The binder covered a proline-rich surface of a bacterial cupin type-2 domain-containing protein, where strands and neighboring loops presented nonpolar side chains, a tyrosine, a histidine and several aspartates. This work was computational: all structures and effects on binding were predicted, not measured by experiment.

Target sequence: MATVRGVTVVGLGDVDPVPLPLDSWSRVLISSATVGDNQSCLGYSVFTPGMATDDLSHEVEELAYVVSGSGELRLEDGVVAITEGSAAFIAAEVWHTVANTGDDDLIMVFAFTSSDYPPTDHKPSRLIDDNG

Starting minibinder, 74 residues: GPPSMRRDPDIRETAQDYLRQNPDLPKEGLAGALLGMYNWGYSLSDYTEEEKKEIEKEALEFAEELKEEFKKEQ

Here is the predicted structure of the unmutated complex.
């Protein structure tokens, strides 16, 4: 990674992954560890086919962008499809599960309004209907 | 106190798979991955500096244990 006059550039190879189930992973590229005086953070996640996260609730809002693939956000009151080229806004405290329902990797960029991955509550993955 | 990562079967299984994909991973690298997984699920920002040090110590010890188990499986 490189820093020149308040500009820091971080490549995927500059940060170790957080391994996730099913060979999925996440990398937080912009954080207090890579920048230091940042007010927001940004990361990159790869969710392999069949992966569904725990149900998560973050203290701050989340922005997400689907780089490639497709899947869904499973919410208390419904399910929202996400596809390549779409952006999602997830309000603070909203419970959500990210699920890859497709046959290819679901690749997402995410950002929070906190300098690091925010305080997050979790519970078992939200399943809509295993037979559905 | 903070939940032990040793008692989380998803963390254990994920760490074992990661080590199988990266068999030369140093203990410190595996400990960093364990801390990342822990932060993802339990959020380290909820804990005091003393509690964070305990979690970090557990990550190194657990990484050592997992690497020793991996050697015996080879």
């Amino acid at each position: 990674m490189a820093t020149v006059r308040g500009v820091t550039v971080v490549g995927l190879g500059d940060v170790d992954p957080v391994p996730l189930p099913l060979d999925s992973w996440s990398r937080v590229l912009i954080s207090s560890a890579t920048v230091g005086d940042n007010q927001s953070c940004l990361g990159y996640s790869v969710f392999t086919p069949g992966m569904a996260t725990d149900d998560l609730s973050h203290e701050v809002e989340e922005l997400a962008y689907v780089v490639s693939g497709s899947g869904e956000l499973r919410l208390e009151d419904g399910v929202v499809a996400i596809t390549e080229g779409s952006a999602a806004f997830i309000a603070a405290e909203v419970w959500h599960t990210v699920a890859n329902t497709g046959d290819d990797d679901l690749i997402m960029v995410f950002a929070f309004t906190s300098s690091d991955y925010p305080p997050t509550d979790h519970k078992p993955s939200r399943l809509i209907d295993d037979n559905g | 106190g903070p939940p032990s990562m040793r008692r989380d079967p998803d963390i254990r299984e994920t760490a074992q798979d990661y080590l199988r994909q990266n068999p030369d991973l140093p203990k410190e690298g595996l400990a960093g991955a364990l801390l990342g997984m822990y932060n993802w699920g339990y959020s380290l920002s909820d804990y005091t500096e003393e509690e964070k040090k305990e979690i970090e110590k557990e990550a190194l010890e657990f990484a050592e244990e997992l690497k020793e188990e991996f050697k015996k499986e080879q």

In the starting model, binder residues Thr14 and Tyr18 of helix 1 and Ala33 and Met37 of helix 2 gathered around target Pro19. The binder's Trp40, Gly41 and Tyr42, with the loop that followed, met the target segment from Tyr117 to His122. Each candidate was compared with its parent, the best design up to that point.

Serine in place of Met37 was strongly disfavored by the calculation. The methionine had rested against target Pro19, and the serine variant could not be placed reliably on the target. A short, polar side chain probably could not reproduce methionine's fit against the proline ring. The starting design remained the parent.

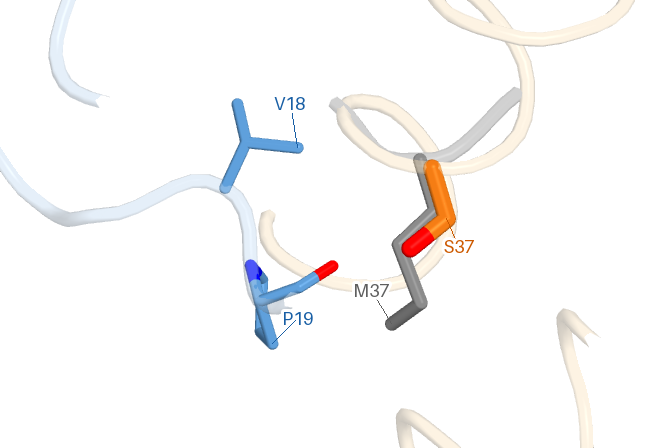
Serine in place of Met37, overlaid on the parent's pose near target Val18 and Pro19, with the old side chain gray, the new one orange and target residues blue. Each close-up shows one of several predicted models, with close polar atoms joined by dashes; the text counts only contacts that most of the models share.

With tyrosine in place of both Trp40 and Gly41, predicted affinity increased greatly. Tyr40 kept the tryptophan's contacts with target Leu20 and Tyr117, exchanged Ser26 for His122, and made its backbone hydrogen bond to His122 instead of Tyr117. Tyr41 lay against target His122, to which the glycine had offered only a backbone hydrogen bond. Elsewhere, binder Tyr42 left His122, and binder Asp10 was no longer close to the like charge of target Asp54. Aromatic packing around the histidine plausibly helped, although neither swap could be credited alone. This candidate became the parent.

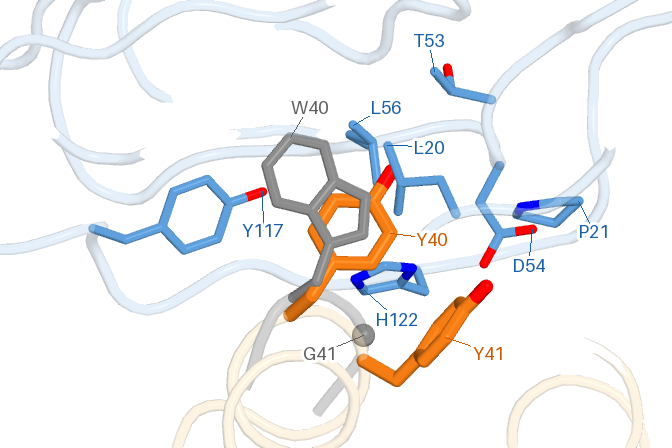
Tyrosines in place of Trp40 and Gly41, with target residues including Leu20, Tyr117 and His122.

Serine in place of Asn39, in helix 2, ranked far lower and was dropped. The asparagine had only grazed target Tyr117, and serine made no lasting contact. Binder Tyr18 lost target Pro17, Tyr40 traded target His122 for Val18 and Ser26, and Ser43 lost its hydrogen bond to the backbone of target Thr120. Binder Asp10 also returned to the vicinity of target Asp54. These scattered changes suggested an indirect effect on how the binder sat.

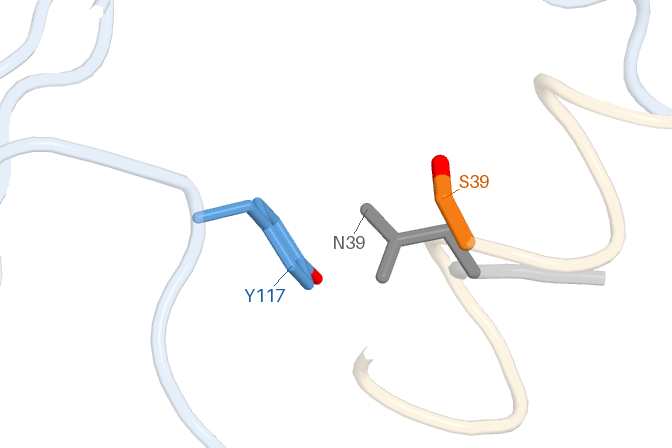
Serine in place of Asn39, beside target Tyr117.

A candidate with valine in place of Pro2 and isoleucine in place of Met37 scored far below the parent. Position 2, in a loop, had no stable contact with the target in either form, and isoleucine still touched target Pro19. Binder Tyr40 lost its packing against target His122, while Tyr41 and Ser43 gained contacts. Beta-branched isoleucine may have fitted the helix and the proline less well than flexible methionine, but the two swaps were not separated.

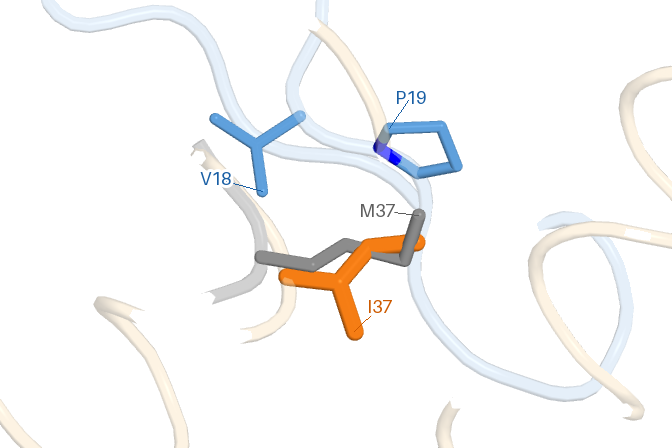
Isoleucine in place of Met37, near target Val18 and Pro19.

Proline in place of Glu13, together with histidine in place of Tyr41, gave a poorer predicted binder. His41 formed hydrogen bonds to target Asp54 and, through the backbone, His122, but the packing of positions 40 and 41 against His122 disappeared. Binder Asp10 reached target Pro21, and Asp10 and Asp17 came near the like charges of target Asp54 and Asp23. Position 13 made no steady contact before or after, though proline could have strained helix 1. Either swap might have contributed, and neither was kept.

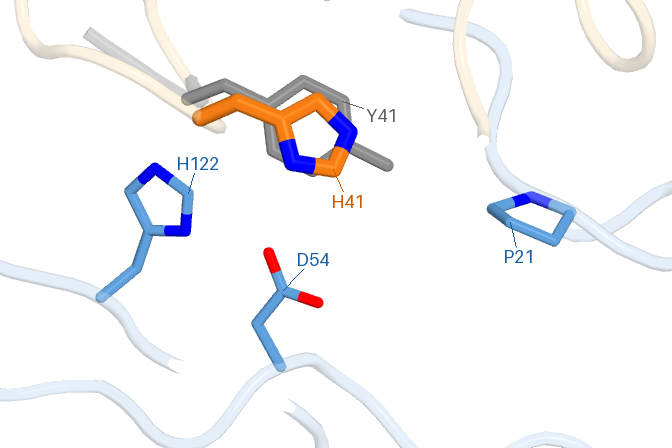
Histidine in place of Tyr41, with target Pro21, Asp54 and His122.

With glutamine in place of Asn39, predicted affinity decreased sharply. The longer amide brushed target Tyr117 just as asparagine had, so the contacts did not explain the loss.

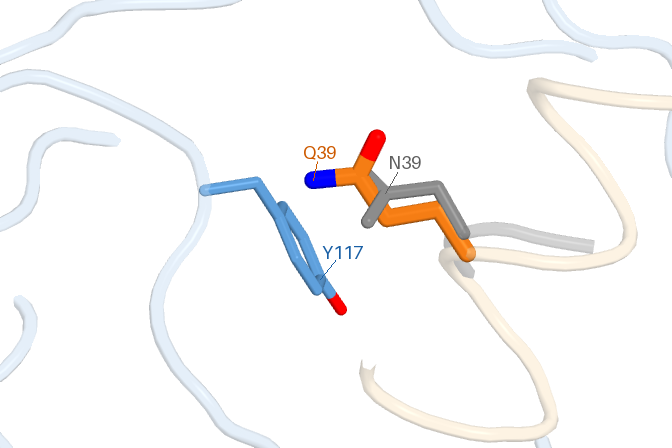
Glutamine in place of Asn39, beside target Tyr117.

Isoleucine in place of Tyr41, combined with threonine in place of Ser45, ranked far below the parent. Tyr41 had leaned on target His122, whereas Ser45, in the loop after helix 2, had only skimmed target Pro119. The variant yielded no dependable binding arrangement. Removal of the aromatic ring seemed the likelier cause, though the pairing left this open.

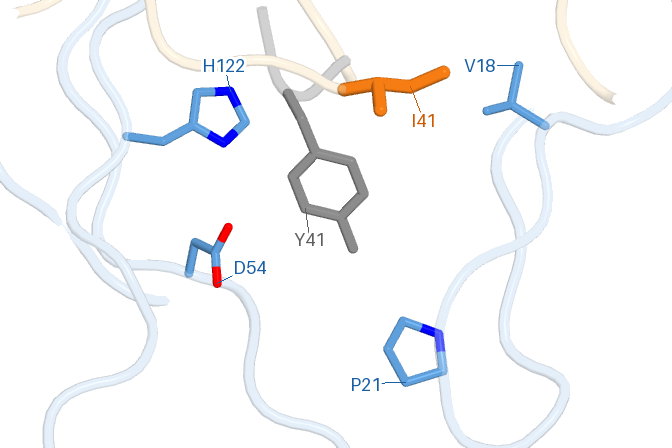
Isoleucine in place of Tyr41, with target Val18, Pro21, Asp54 and His122.

Methionine in place of Gly36 was heavily disfavored by the calculation. This helix 2 glycine had made marginal contact with target Val18. With methionine, the binder's position became uncertain, leaving no trustworthy contacts to account for the result.

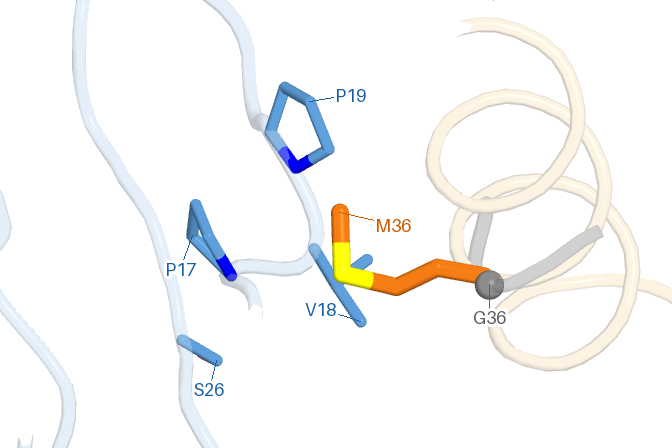
Methionine in place of Gly36, overlaid on the parent's pose near target Pro17, Val18, Pro19 and Ser26.

Histidine in place of Tyr41, this time alone, scored far below the parent. It again made a hydrogen bond to target Asp54, and positions 40 and 41 again stopped packing against target His122. Binder Ser45 settled against target Pro119, while binder Asp46 approached the like charge of target Asp121. The new polar contact apparently did not compensate for the packing that tyrosine had supported.

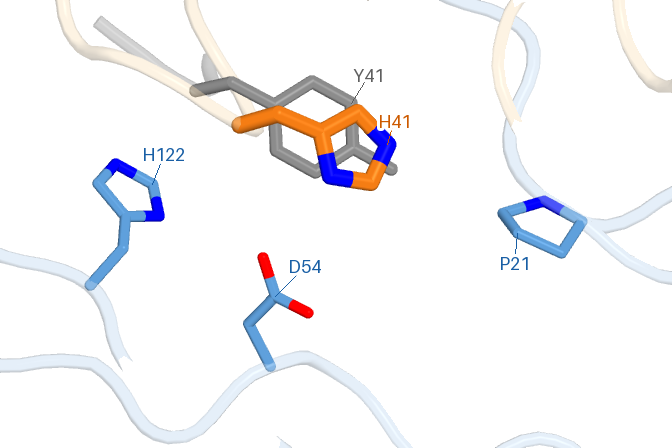
Histidine in place of Tyr41, among target Pro21, Asp54 and His122.

Tryptophan in place of Asn39 ranked lower than the parent. Where asparagine had hardly reached the target, the indole lay against Tyr117, Pro118 and Pro119, and the residue formed a backbone hydrogen bond to target His122. The binder adopted a different pose, however, so these local gains may have come at the expense of the overall fit. Asn39 was retained.

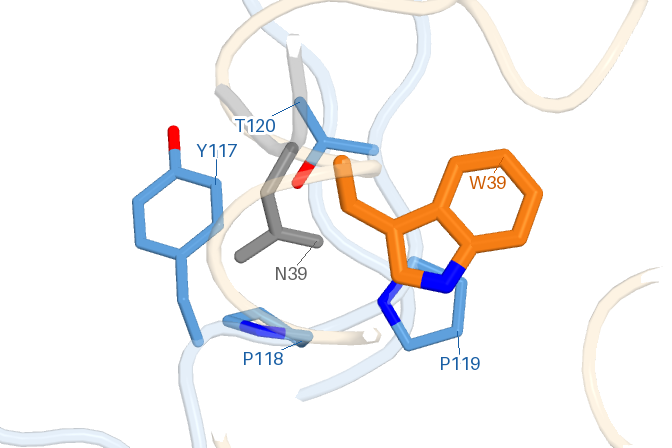
Tryptophan in place of Asn39, with target Tyr117, Pro118, Pro119 and Thr120.

The candidate with arginine in place of Tyr18 was a much poorer predicted binder. The tyrosine had covered target Pro17 and Pro19, whereas arginine made a hydrogen bond to the backbone of target Asp16 in an altered pose. Aromatic rings pack well against prolines, and losing that pairing probably removed an anchor for helix 1.

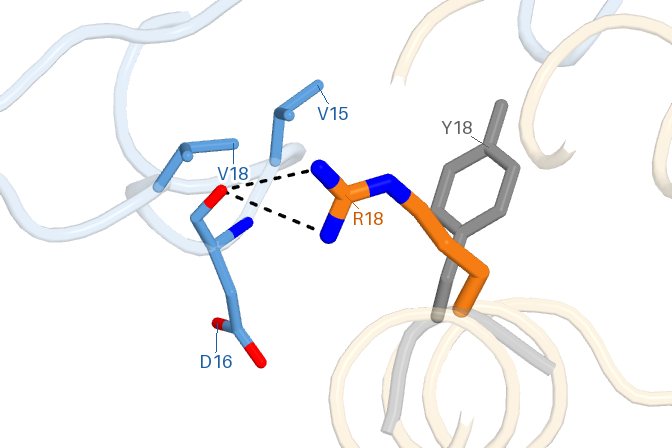
Arginine in place of Tyr18, with the parent overlaid on the new pose near target Val15, Asp16 and Val18.

With phenylalanine in place of Thr14, predicted affinity decreased steeply. Threonine had fitted against target Pro19 and Leu20, and no well-defined complex emerged after the swap. The ring was probably too large for that space.

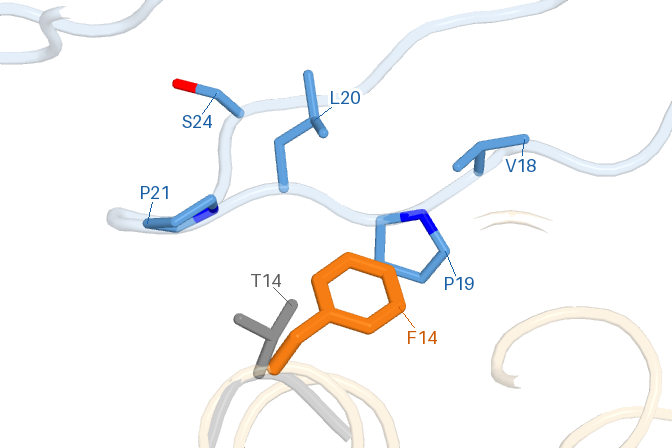
Phenylalanine in place of Thr14, overlaid on the parent's pose near target Pro19, Leu20 and Pro21.

Arginine in place of Asp10 was favored by the calculation. The aspartate, in helix 1, had made no persistent contact in the parent, and in several other models it had sat near the negative charge of target Asp54. Arginine formed a salt bridge with that residue, its length and positive charge apparently suiting this acidic spot. The swap was carried forward with the two tyrosines.

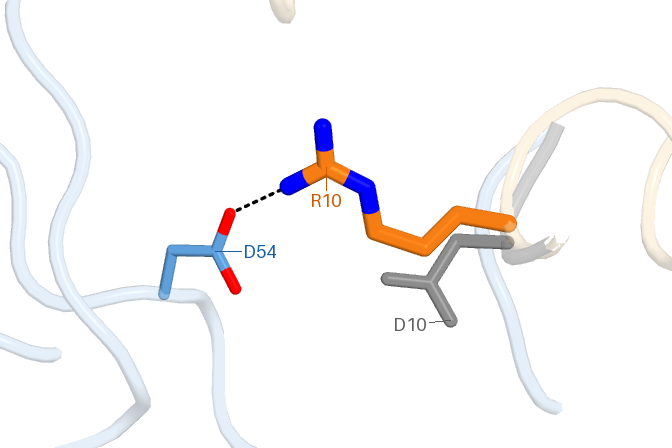
Arginine in place of Asp10, with target Asp54.

Serine in place of Gly36 and isoleucine in place of Met37 together scored far below the new parent. Serine made fuller contact with target Val18 than glycine had, and isoleucine stayed against target Pro19, so the contacts offered no clear explanation. Both candidates containing Ile37 had fared badly, which cast suspicion on that swap without isolating it.

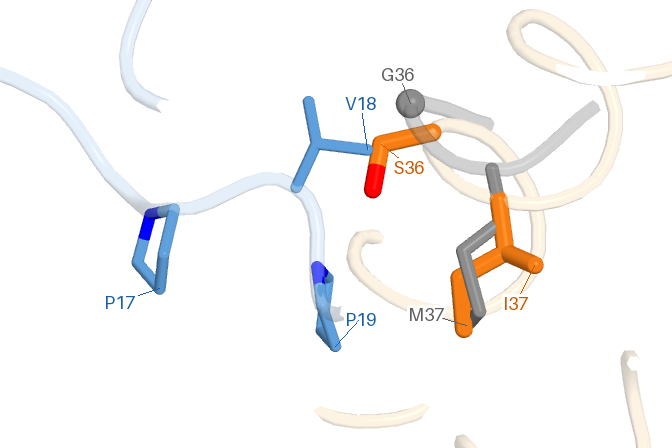
Serine in place of Gly36 and isoleucine in place of Met37, near target Pro17, Val18 and Pro19.

With arginine in place of Gly36, predicted affinity increased. Glycine had scarcely reached target Val18, but arginine extended along Asp16, Pro17 and Val18 and made a hydrogen bond to the Pro17 backbone. Binder Tyr40 also gained contact with target Val18, although binder Asp17 drew near the like charge of target Asp23. Since methionine had been disfavored here, the benefit probably depended on arginine's polar, charged tip as well as its length. This candidate became the parent.

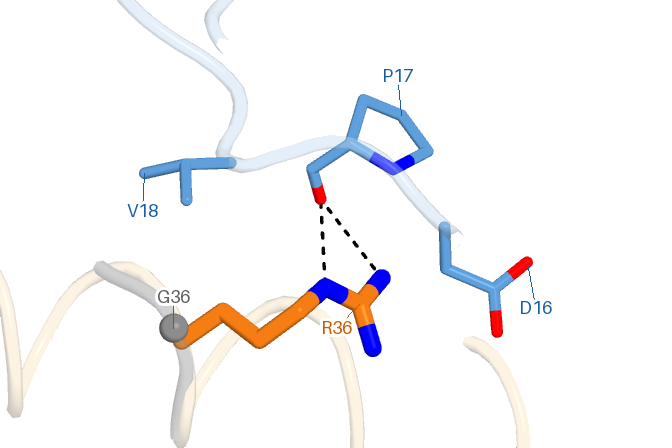
Arginine in place of Gly36, with target Asp16, Pro17 and Val18.

Tryptophan in place of Met37 ranked far lower. Methionine had sat against target Pro19, and with the indole there the binder had no reliable placement. Taken with the serine and isoleucine candidates, this suggested a site suited to a flexible, unbranched, nonpolar side chain.

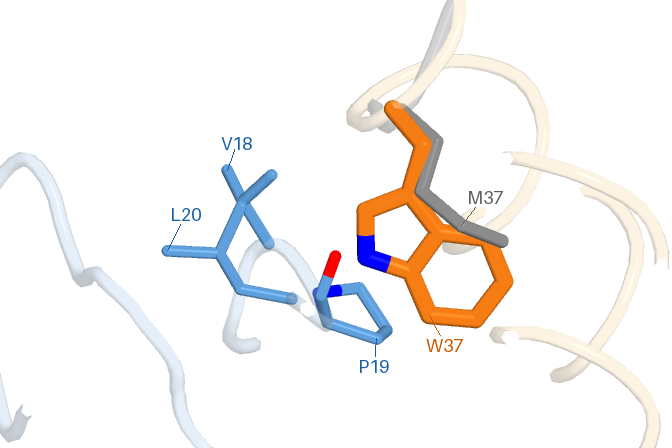
Tryptophan in place of Met37, overlaid on the parent's pose near target Val18, Pro19 and Leu20.

The best design overall carried arginine in place of Asp10 and Gly36, and tyrosine in place of Trp40 and Gly41. It ranked far higher than the start, and its interface was predicted with confidence.

Final sequence: GPPSMRRDPRIRETAQDYLRQNPDLPKEGLAGALLRMYNYYYSLSDYTEEEKKEIEKEALEFAEELKEEFKKEQ

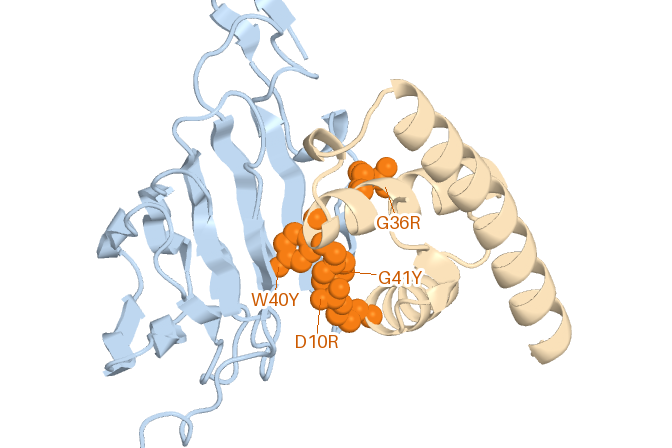
The whole final complex, with the target pale blue, the binder pale orange and the side chains that differ from the start as orange spheres.

The predictions favored a binder that enclosed target Pro19 with a compact Thr14, an aromatic Tyr18 and a flexible Met37, alongside Ala33, which was never varied. They also favored tyrosines at binder positions 40 and 41 against target His122, with Tyr40 extending to target Val18, Leu20 and Tyr117. Arginine was preferred at binder position 10, opposite target Asp54, and at 36, beside the backbone of target Pro17. Binder Gln21 and Ser43, also unvaried, supplied hydrogen bonds to target Asp23 and Thr120. The changes to avoid, according to the calculation, were a bulky ring at 14, arginine at 18, methionine at 36, a much smaller or larger residue at 37, histidine at 41 and, less certainly, isoleucine at 37 or 41. Asn39 was preferred to every replacement tried, despite its slight contact with the target.